The target was a carboxypeptidase regulatory-like domain-containing protein from Bdellovibrionota, and the chain modelled here may be only one domain of it. The binder was a nanobody, a single antibody domain that meets its target mainly through three loops, CDR1, CDR2 and CDR3. Every structure and every outcome described below was computed; none was measured at the bench. Residues are numbered sequentially along each chain as shown.

Target sequence: MKFVLFLLLFTLGAHASDSTIEGKVSIPADCSKKAMVWLSLDKENYKERLLLMHTEVPQGGTYRFYVKPGNYQVRASDESGCEFMKRVQVKGPQIENIQLVKK

Starting nanobody sequence: QVQLQESGGGLVQAGGSLRLSCAASGRSFSTFSMGWFRQAPGKEREFVAAISPSGARTYDADSVKGRFAISRDNAKNTVYLQMNSLKPEDTAVYYCAAQPGWTRDFSPENFFYWGQGTQVTVSS

Predicted structure:
């Protein structure tokens, strides 16, 4: 307990573990077999909406992004016109499953 | 990280044609949708055309439909805008931009990488 508390205090500013956003990607049969998933800052000014991470994920696959606590957009899309978007407030590790929807 | 550089702008008479190029550097060009935007003085940046990562799908703004054609060459990391039947109202700085994947929301806030722009001036 004291050792764990010391590590948390010691690393909070410089080496604190990132939180995670992770989940399973579900792509309907009438979409593509894979989708691009990406994470950006959730800002109203688009010049502040930095693209932080992106990855390609097959149907039924998983993704994991290591991020600091904060406000983000999680988005996914494929070339057939299937999409997903959710605004996420990260306070600790969390699961955000992605279900693409035909548009 | 993706860096974008437009070229091919210039002065052209109404009814003329220009072809813009956008050279991309950085990894994973073929995973990004590419778009062209334009901005006239005193106006907001406006969507012109977009192309999907593979090049299989395109979308043109109504104001340029039938006159402009977007295309890409993923082997050369380049996107193009062929502009025909140019009008004075097409005068603007043209920007190349990139977003991951393919979404049907072509608002500027969904594009994360931008070129510095190339001037197109159409005289009457």
């Amino acid at each position: 307990m004291k050792f764990v508390l010391f590590l948390l205090l010691f690393t909070l500013g410089a080496h604190a573990s990132d939180s995670t956003i992770e989940g399973k990607v579900s792509i309907p049969a009438d979409c593509s077999k894979k989708a691009m998933v990406w994470l950006s800052l959730d800002k109203e000014n688009y010049k502040e909406r930095l693209l932080l991470m992106h990855t390609e994920v097959p149907q039924g696959g998983t993704y994991r992004f290591y991020v600091k606590p904060g406000n983000y957009q999680v988005r996914a899309s494929d070339e057939s016109g299937c999409e997903f978007m959710k605004r996420v407030q990260v306070k600790g590790p969390q699961i955000e499953n992605i279900q693409l929807v035909k548009k | 990280q993706v860096q974008l550089q437009e070229s091919g702008g210039g002065l052209v008479q109404a009814g003329g044609s220009l072809r813009l190029s956008c050279a991309a550097s950085g990894r994973s060009f073929s995973t990004f949708s590419m778009g062209w935007f334009r901005q006239a003085p005193g106006k907001e940046r406006e969507f012109v055309a977009a192309i999907s990562p593979s090049g299989a799908r395109t979308y043109d703004a109504d104001s340029v439909k039938g006159r402009f054609a977007i295309s890409r060459d993923n082997a050369k990391n380049t996107v193009y805008l062929q502009m025909n039947s140019l009008k004075p109202e097409d005068t603007a700085v043209y920007y190349c931009a990139a977003q991951p994947g393919w979404t049907r929301d072509f608002s500027p806030e969904n594009f994360f990488y931008w070129g510095q722009g190339t001037q197109v001036t159409v005289s009457s």

The modelled site on the target combined a greasy, aromatic surface with a charged rim. Met36, Trp38, Ser40 and His54 lay on strands, Leu50 and Leu51 on a loop, and Tyr46 on a helix. Around them sat the acids Asp78, Glu79 and Glu83 and the bases Arg49 and Arg75. In the starting model, CDR3 covered the greasy part: binder Phe112 rested against target Trp38, Ser40, Arg49, Leu50 and Leu51, while binder Pro100 touched Trp38 and Leu51. CDR2 gathered around target Glu79 through Ser52, Pro53, Ser54 and Arg57. CDR1 reached Met36 with Thr31, and Leu51 and His54 with Phe32. This design served as the first template.

The first candidate carried p.Pro100Met in CDR3. It came out level with the template in the prediction, so the template was kept. Proline had touched target Trp38 and Leu51; methionine held both and added Met36 and His54. Binder Tyr113, however, lost its contact with Leu51. The longer nonpolar side chain suited this greasy surface, but the lost contact may have offset the gain.

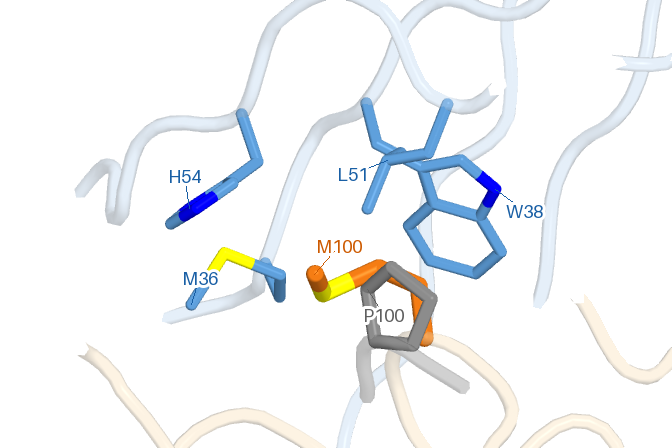
Close-up of p.Pro100Met near target Met36, Trp38, Leu51 and His54, with the old side chain in gray, the new one in orange and the target's residues in blue. Throughout, dashed lines are the polar contacts of just the one model drawn; the text goes by what most predictions agree on, which may be fewer bonds.

The next candidate combined two CDR3 replacements, p.Gly101Met/p.Thr103Ser. It came out behind in the prediction, and the template stayed. Gly101 had only grazed target Met36, Trp38 and Ser77, whereas Met101 lay against Met36, Ser77, Asp78 and Glu79. Ser103 formed a hydrogen bond to Glu83 but gave up the contact with Trp38 that Thr103 had made. A nonpolar methionine beside two acids may have been a poor match, though the pair was not separated and neither replacement can be blamed alone.

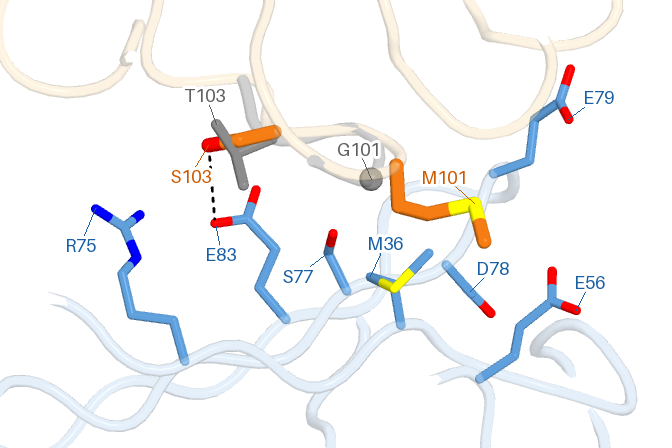
Close-up of p.Gly101Met/p.Thr103Ser near target Met36, Ser77, Asp78, Glu79 and Glu83.

The candidate with p.Thr31Asn/p.Tyr113Phe changed one residue in CDR1 and one in CDR3. In the prediction it came out ahead, and it became the new template. Position 31 touched target Met36 before and after, and position 113 likewise kept its contact with Leu51. The contacts therefore do not explain the gain, nor do they show which replacement produced it.

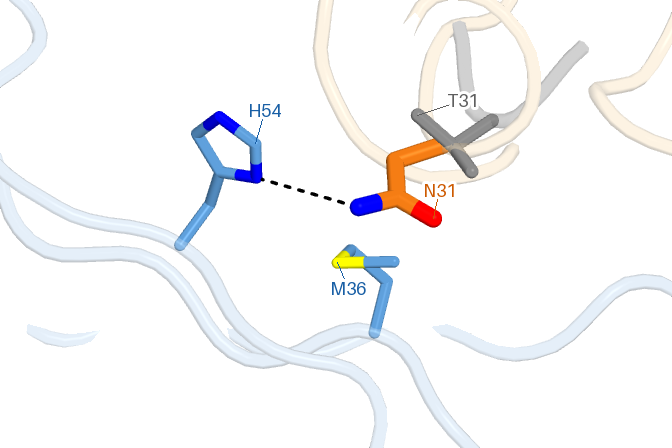
Close-up of p.Thr31Asn near target Met36 and His54.

Next came p.Phe112Tyr, at the centre of the CDR3 contact surface. The prediction placed it level with the template, which remained in use. Tyrosine kept all of phenylalanine's contacts, with Trp38, Ser40, Arg49, Leu50 and Leu51, and added hydrogen bonds to Trp38 and Ser40. Keeping the aromatic ring probably preserved the fit, while the new polar contacts brought no predicted benefit.

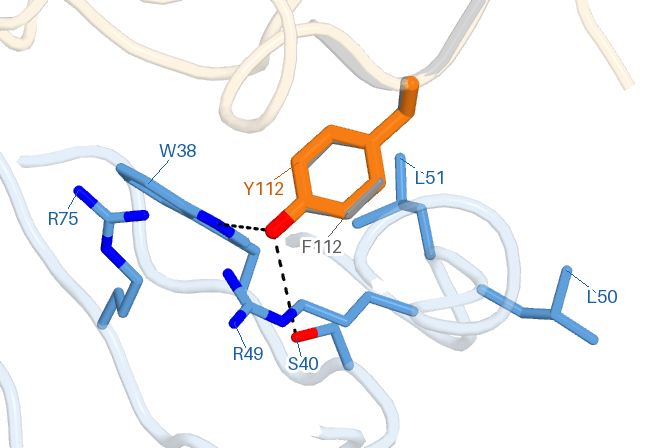
Close-up of p.Phe112Tyr near target Trp38, Ser40, Arg49, Leu50 and Leu51.

Position 112 was changed again in p.Gly101Ser/p.Phe112Glu. This candidate came out far behind in the prediction, leaving the template unchanged. The model no longer gave a trustworthy placement of the nanobody on the target, so there were no new contacts to read. Exchanging a large aromatic side chain for a charged one against a largely greasy surface is a plausible cause, but the serine came with it and the two effects cannot be divided.

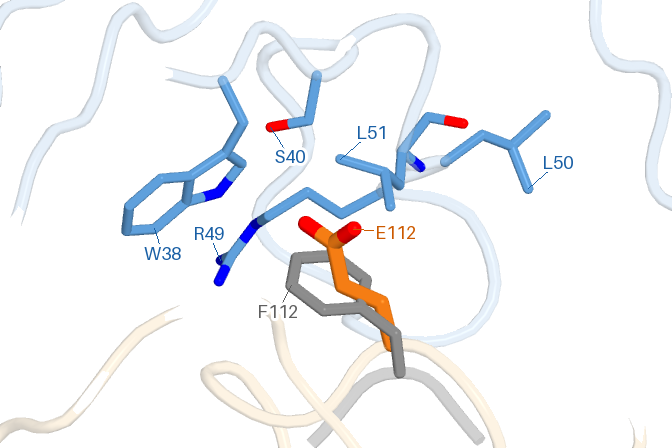
Close-up of p.Phe112Glu near target Trp38, Ser40, Arg49, Leu50 and Leu51.

The following candidate paired p.Pro100Tyr/p.Phe112Tyr, both in CDR3. In the prediction it fell far behind the template, which was retained. Again the modelled docking was too uncertain to interpret. Tyr112 alone had been tolerated, so the trouble appeared only once Tyr100 was added; the bulk of a second new tyrosine may have been hard to accommodate, but no contacts were available to test that idea.

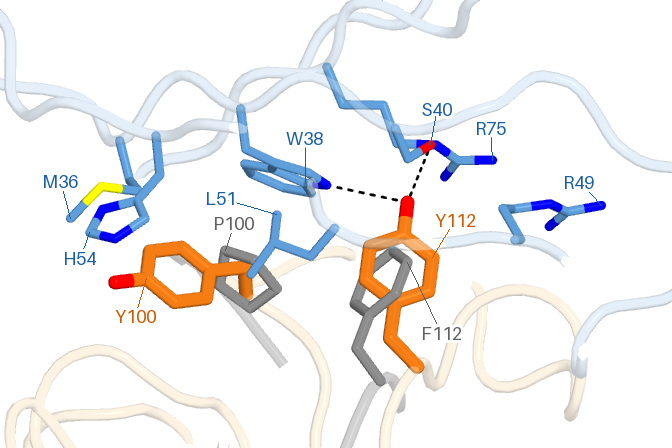
Close-up of p.Pro100Tyr/p.Phe112Tyr near target Met36, Trp38, Ser40, Arg49, Leu51 and His54.

With p.Ser28Thr/p.Gly101Phe, one replacement fell in CDR1 and the other in CDR3. The candidate came out far behind in the prediction and was not carried forward. Ser28 had only brushed target His54, and Gly101 had lightly met Met36, Trp38 and Ser77. The new model offered no dependable arrangement of the two proteins. A large phenylalanine in place of glycine may have crowded the interface, although the threonine was not tested separately.

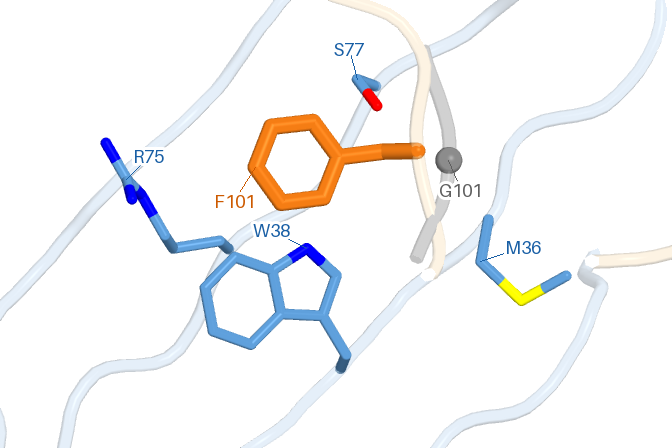
Close-up of p.Gly101Phe near target Met36, Trp38, Arg75 and Ser77.

Attention moved to CDR2 with p.Ser52Asn. This candidate, too, came out far behind in the prediction, and the template stood. Ser52 had both touched target Glu79 and hydrogen-bonded to it; Asn52 kept only the hydrogen bond. Nearby, the backbone hydrogen bond from binder Ser54 to Glu79 disappeared, as did the contact between binder Phe32 and His54. Arg57 gained a contact with Ser80, and Pro108 gained one with Tyr46. The larger asparagine may have disturbed the close grouping around Glu79.

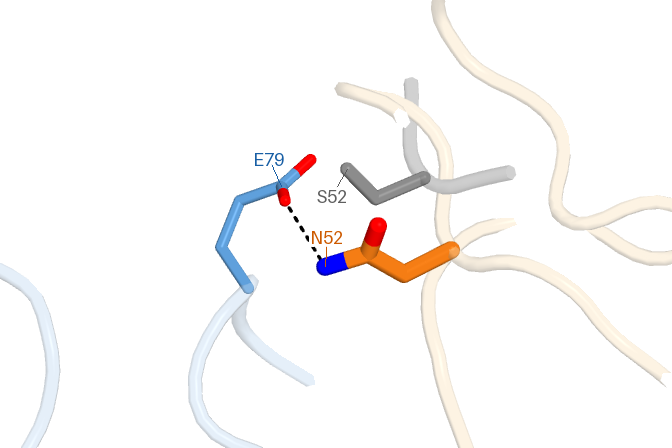
Close-up of p.Ser52Asn near target Glu79.

Position 112 returned in p.Phe112Val, this time on its own. The result was far behind the template in the prediction, and the replacement was dropped. Phenylalanine had covered Trp38, Ser40, Arg49, Leu50 and Leu51, but valine retained only Leu51. Binder Ser52 also lost its contact with Glu79, while Arg57 gained one with Ser80. Valine is nonpolar too, so the likely problem was its smaller size and missing aromatic ring.

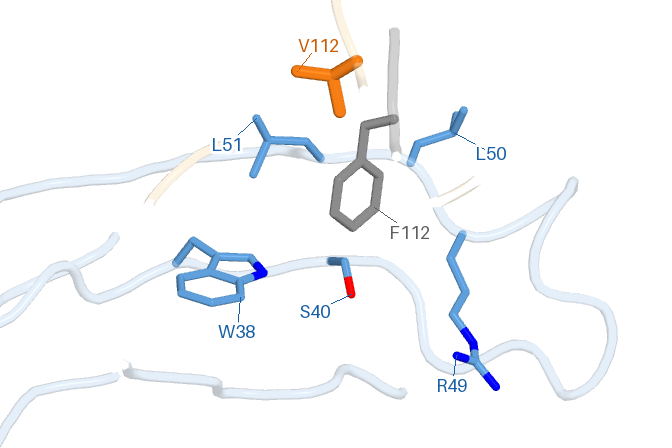
Close-up of p.Phe112Val near target Trp38, Ser40, Arg49, Leu50 and Leu51.

In CDR1, p.Ser28Asn was tried next. It finished level with the template in the prediction, and no change was carried forward. Serine had barely reached target His54, whereas asparagine made a fuller contact with it. That added polar contact apparently contributed little to the predicted ranking.

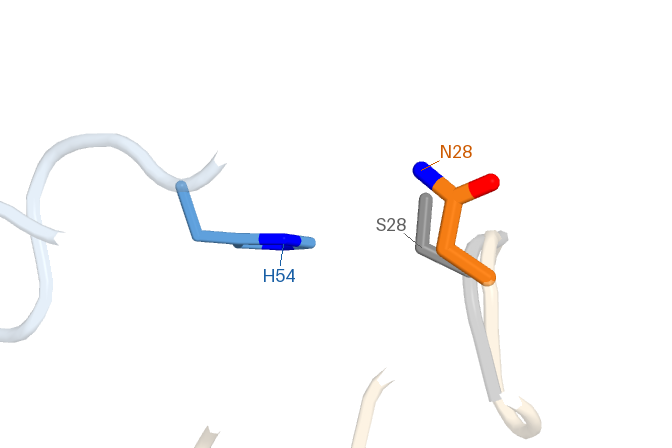
Close-up of p.Ser28Asn near target His54.

The next candidate introduced p.Pro108Tyr in CDR3. It came out ahead in the prediction and became the new template. Pro108 had made only slight contact with target Tyr46; Tyr108 rested firmly against it. The larger aromatic side chain probably suited this aromatic neighbour, and because the replacement was made alone, the predicted gain belongs to it.

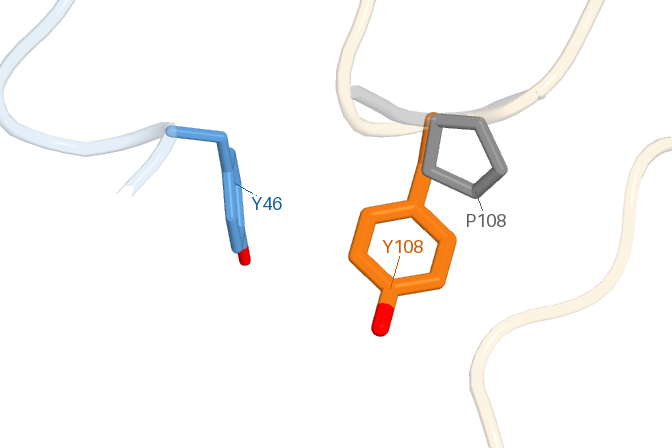
Close-up of p.Pro108Tyr near target Tyr46.

At another CDR3 position, p.Trp102Tyr was tested. The candidate came out far behind in the prediction, so tryptophan was kept. The backbone hydrogen bond to target Ser77 survived, as did the contact with Glu79, and Tyr102 even added Asp78. Elsewhere, however, Ser52 lost its contact with Glu79 and Thr103 lost its contact with Trp38. Tyrosine's smaller side chain may have filled the space less well and unsettled these neighbours.

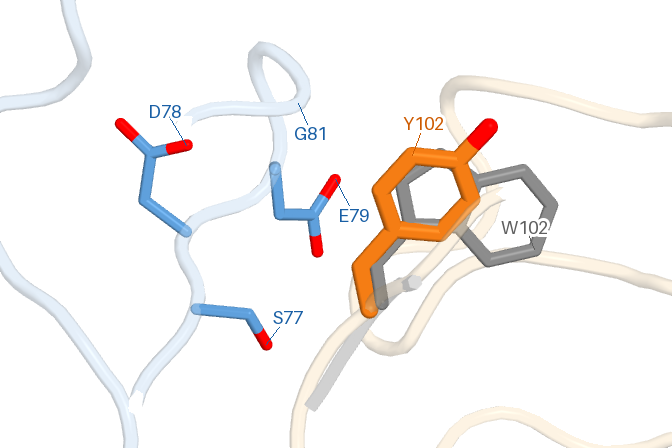
Close-up of p.Trp102Tyr near target Ser77, Asp78 and Glu79.

The candidate p.Asn31Thr/p.Phe113Tyr restored the starting residues at both positions, now beside Tyr108. It came out level in the prediction, and the template was kept. Thr31 still touched target Met36 and added a hydrogen bond to His54; Tyr113 held its contact with Leu51, and binder Asn110 gained a hydrogen bond to Arg75. These extra polar contacts did not move the ranking. The earlier advantage of Asn31 with Phe113 was thus not evident in this new setting.

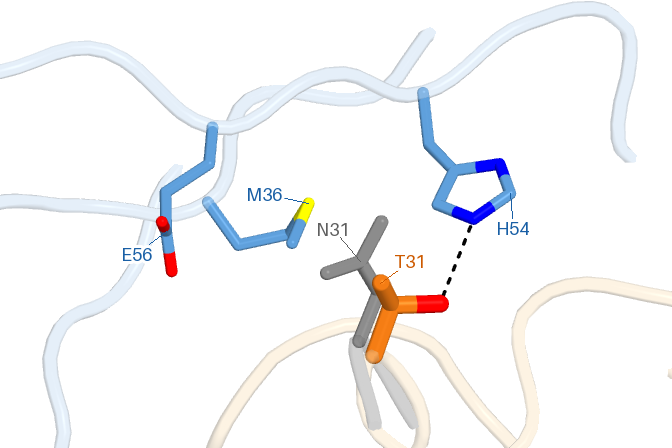
Close-up of p.Asn31Thr near target Met36 and His54.

Glycine 101 was replaced on its own in p.Gly101Arg. The candidate came out far behind in the prediction, and the template was unchanged. No reliable docked arrangement emerged, so the light contacts of glycine with Met36, Trp38 and Ser77 had no clear successors. The bulk of arginine is a reasonable suspect at a position previously without a side chain.

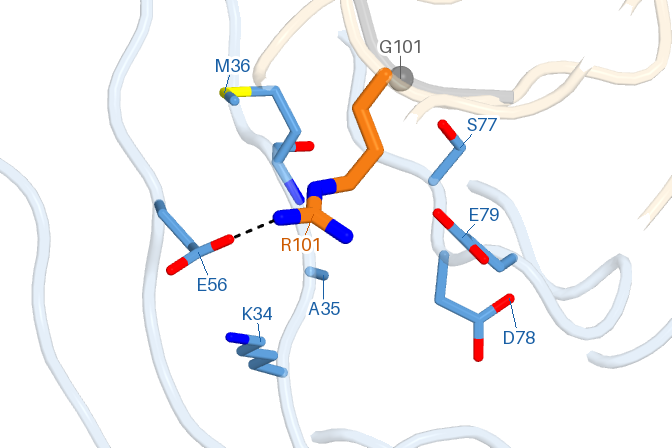
Close-up of p.Gly101Arg near target Met36, Ser77, Asp78 and Glu79.

CDR1 was revisited with p.Asn31Asp. This candidate came out ahead in the prediction and became the template. Asn31 had touched only target Met36; Asp31 kept that contact, rested against His54 as well and formed a hydrogen bond to it. The acid's negative charge may have suited histidine, which can carry a positive charge.

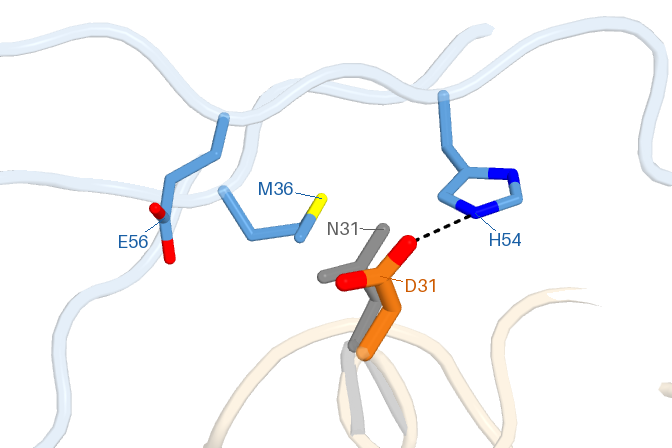
Close-up of p.Asn31Asp near target Met36 and His54.

Two acids entered CDR3 together in p.Thr103Asp/p.Phe113Glu. The prediction put this candidate far behind, and neither was retained. Asp103 still touched target Trp38 and formed a salt bridge with Arg75, but it also brought a negative charge close to Glu83. Binder Arg104 lost its backbone hydrogen bond to Glu83, and Glu113 held no lasting contact where Phe113 had met Leu51. Repulsion between like charges and the loss of a greasy contact may both have contributed, in shares that remain unknown.

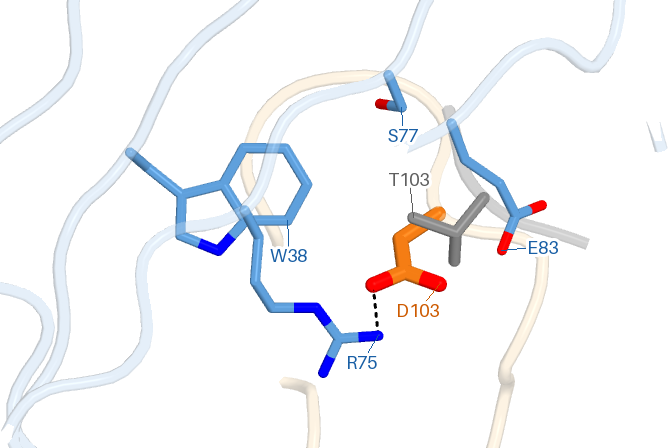
Close-up of p.Thr103Asp near target Trp38, Arg75 and Glu83.

The last candidate carried p.Ser54Gly in CDR2. It came out behind in the prediction, and the template stayed in place. Ser54 had met target Glu79 with hydrogen bonds from both its backbone and its side chain; Gly54, which has no side chain to offer, kept only the backbone one. Binder Arg104 gained a hydrogen bond to the backbone of Ser80, but this evidently did not compensate.

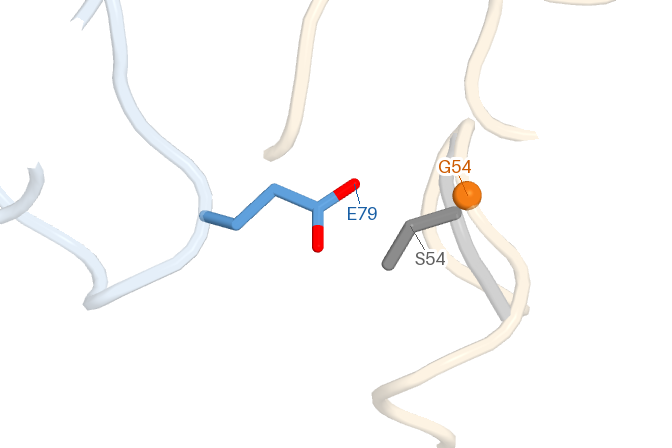
Close-up of p.Ser54Gly near target Glu79.

The overall best design was therefore the template containing Asp31, Tyr108 and Phe113. It came out far ahead of the starting nanobody in the prediction, and its modelled interface was confident. Whether it binds in reality remains unknown.

Final nanobody sequence: QVQLQESGGGLVQAGGSLRLSCAASGRSFSDFSMGWFRQAPGKEREFVAAISPSGARTYDADSVKGRFAISRDNAKNTVYLQMNSLKPEDTAVYYCAAQPGWTRDFSYENFFFWGQGTQVTVSS

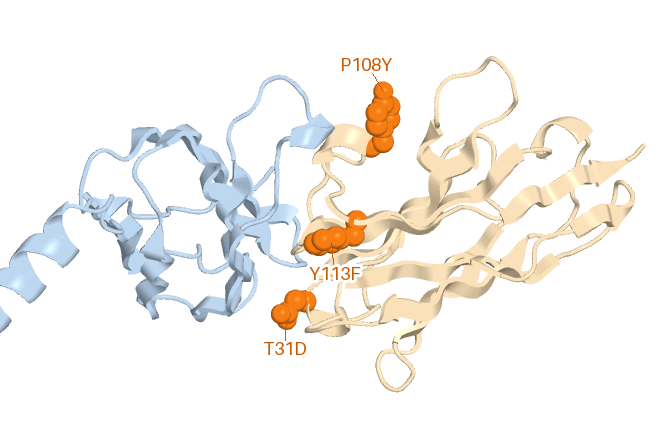
The whole final complex, with the target in pale blue, the nanobody in pale orange, and the side chains that differ from the start, at positions 31, 108 and 113, as orange spheres.

For this target, the predictions favored a large aromatic side chain at binder position 112, spread over Trp38, Ser40, Arg49, Leu50 and Leu51. Phenylalanine and tyrosine served equally well there by themselves, while valine was far too little; glutamate also failed, though only in company with another change. Tryptophan was preferred at 102, and tyrosine at 108 was a good partner for target Tyr46. Position 113 accepted phenylalanine or tyrosine against Leu51, with no settled preference between them.

Around target Glu79, the predictions favored small, hydrogen-bonding serines at binder positions 52 and 54: asparagine was costly at the first, and glycine less so at the second. At 31, aspartate beside Met36 and His54 was preferred to asparagine. At 28, serine and asparagine were equivalent.

Glycine was the safest choice at 101. Arginine was strongly disfavored there alone, and methionine, serine and phenylalanine all appeared in losing pairs. Position 100 tolerated proline or methionine, while tyrosine was tried only in a pair that failed. Threonine at 103 remained the prudent choice, since serine and aspartate were each tested only alongside another replacement. Overall, the predictions advised against bulk at 101, against shrinking the aromatic residues at 102 and 112, and, more tentatively, against placing new acids near Glu83 or Leu51.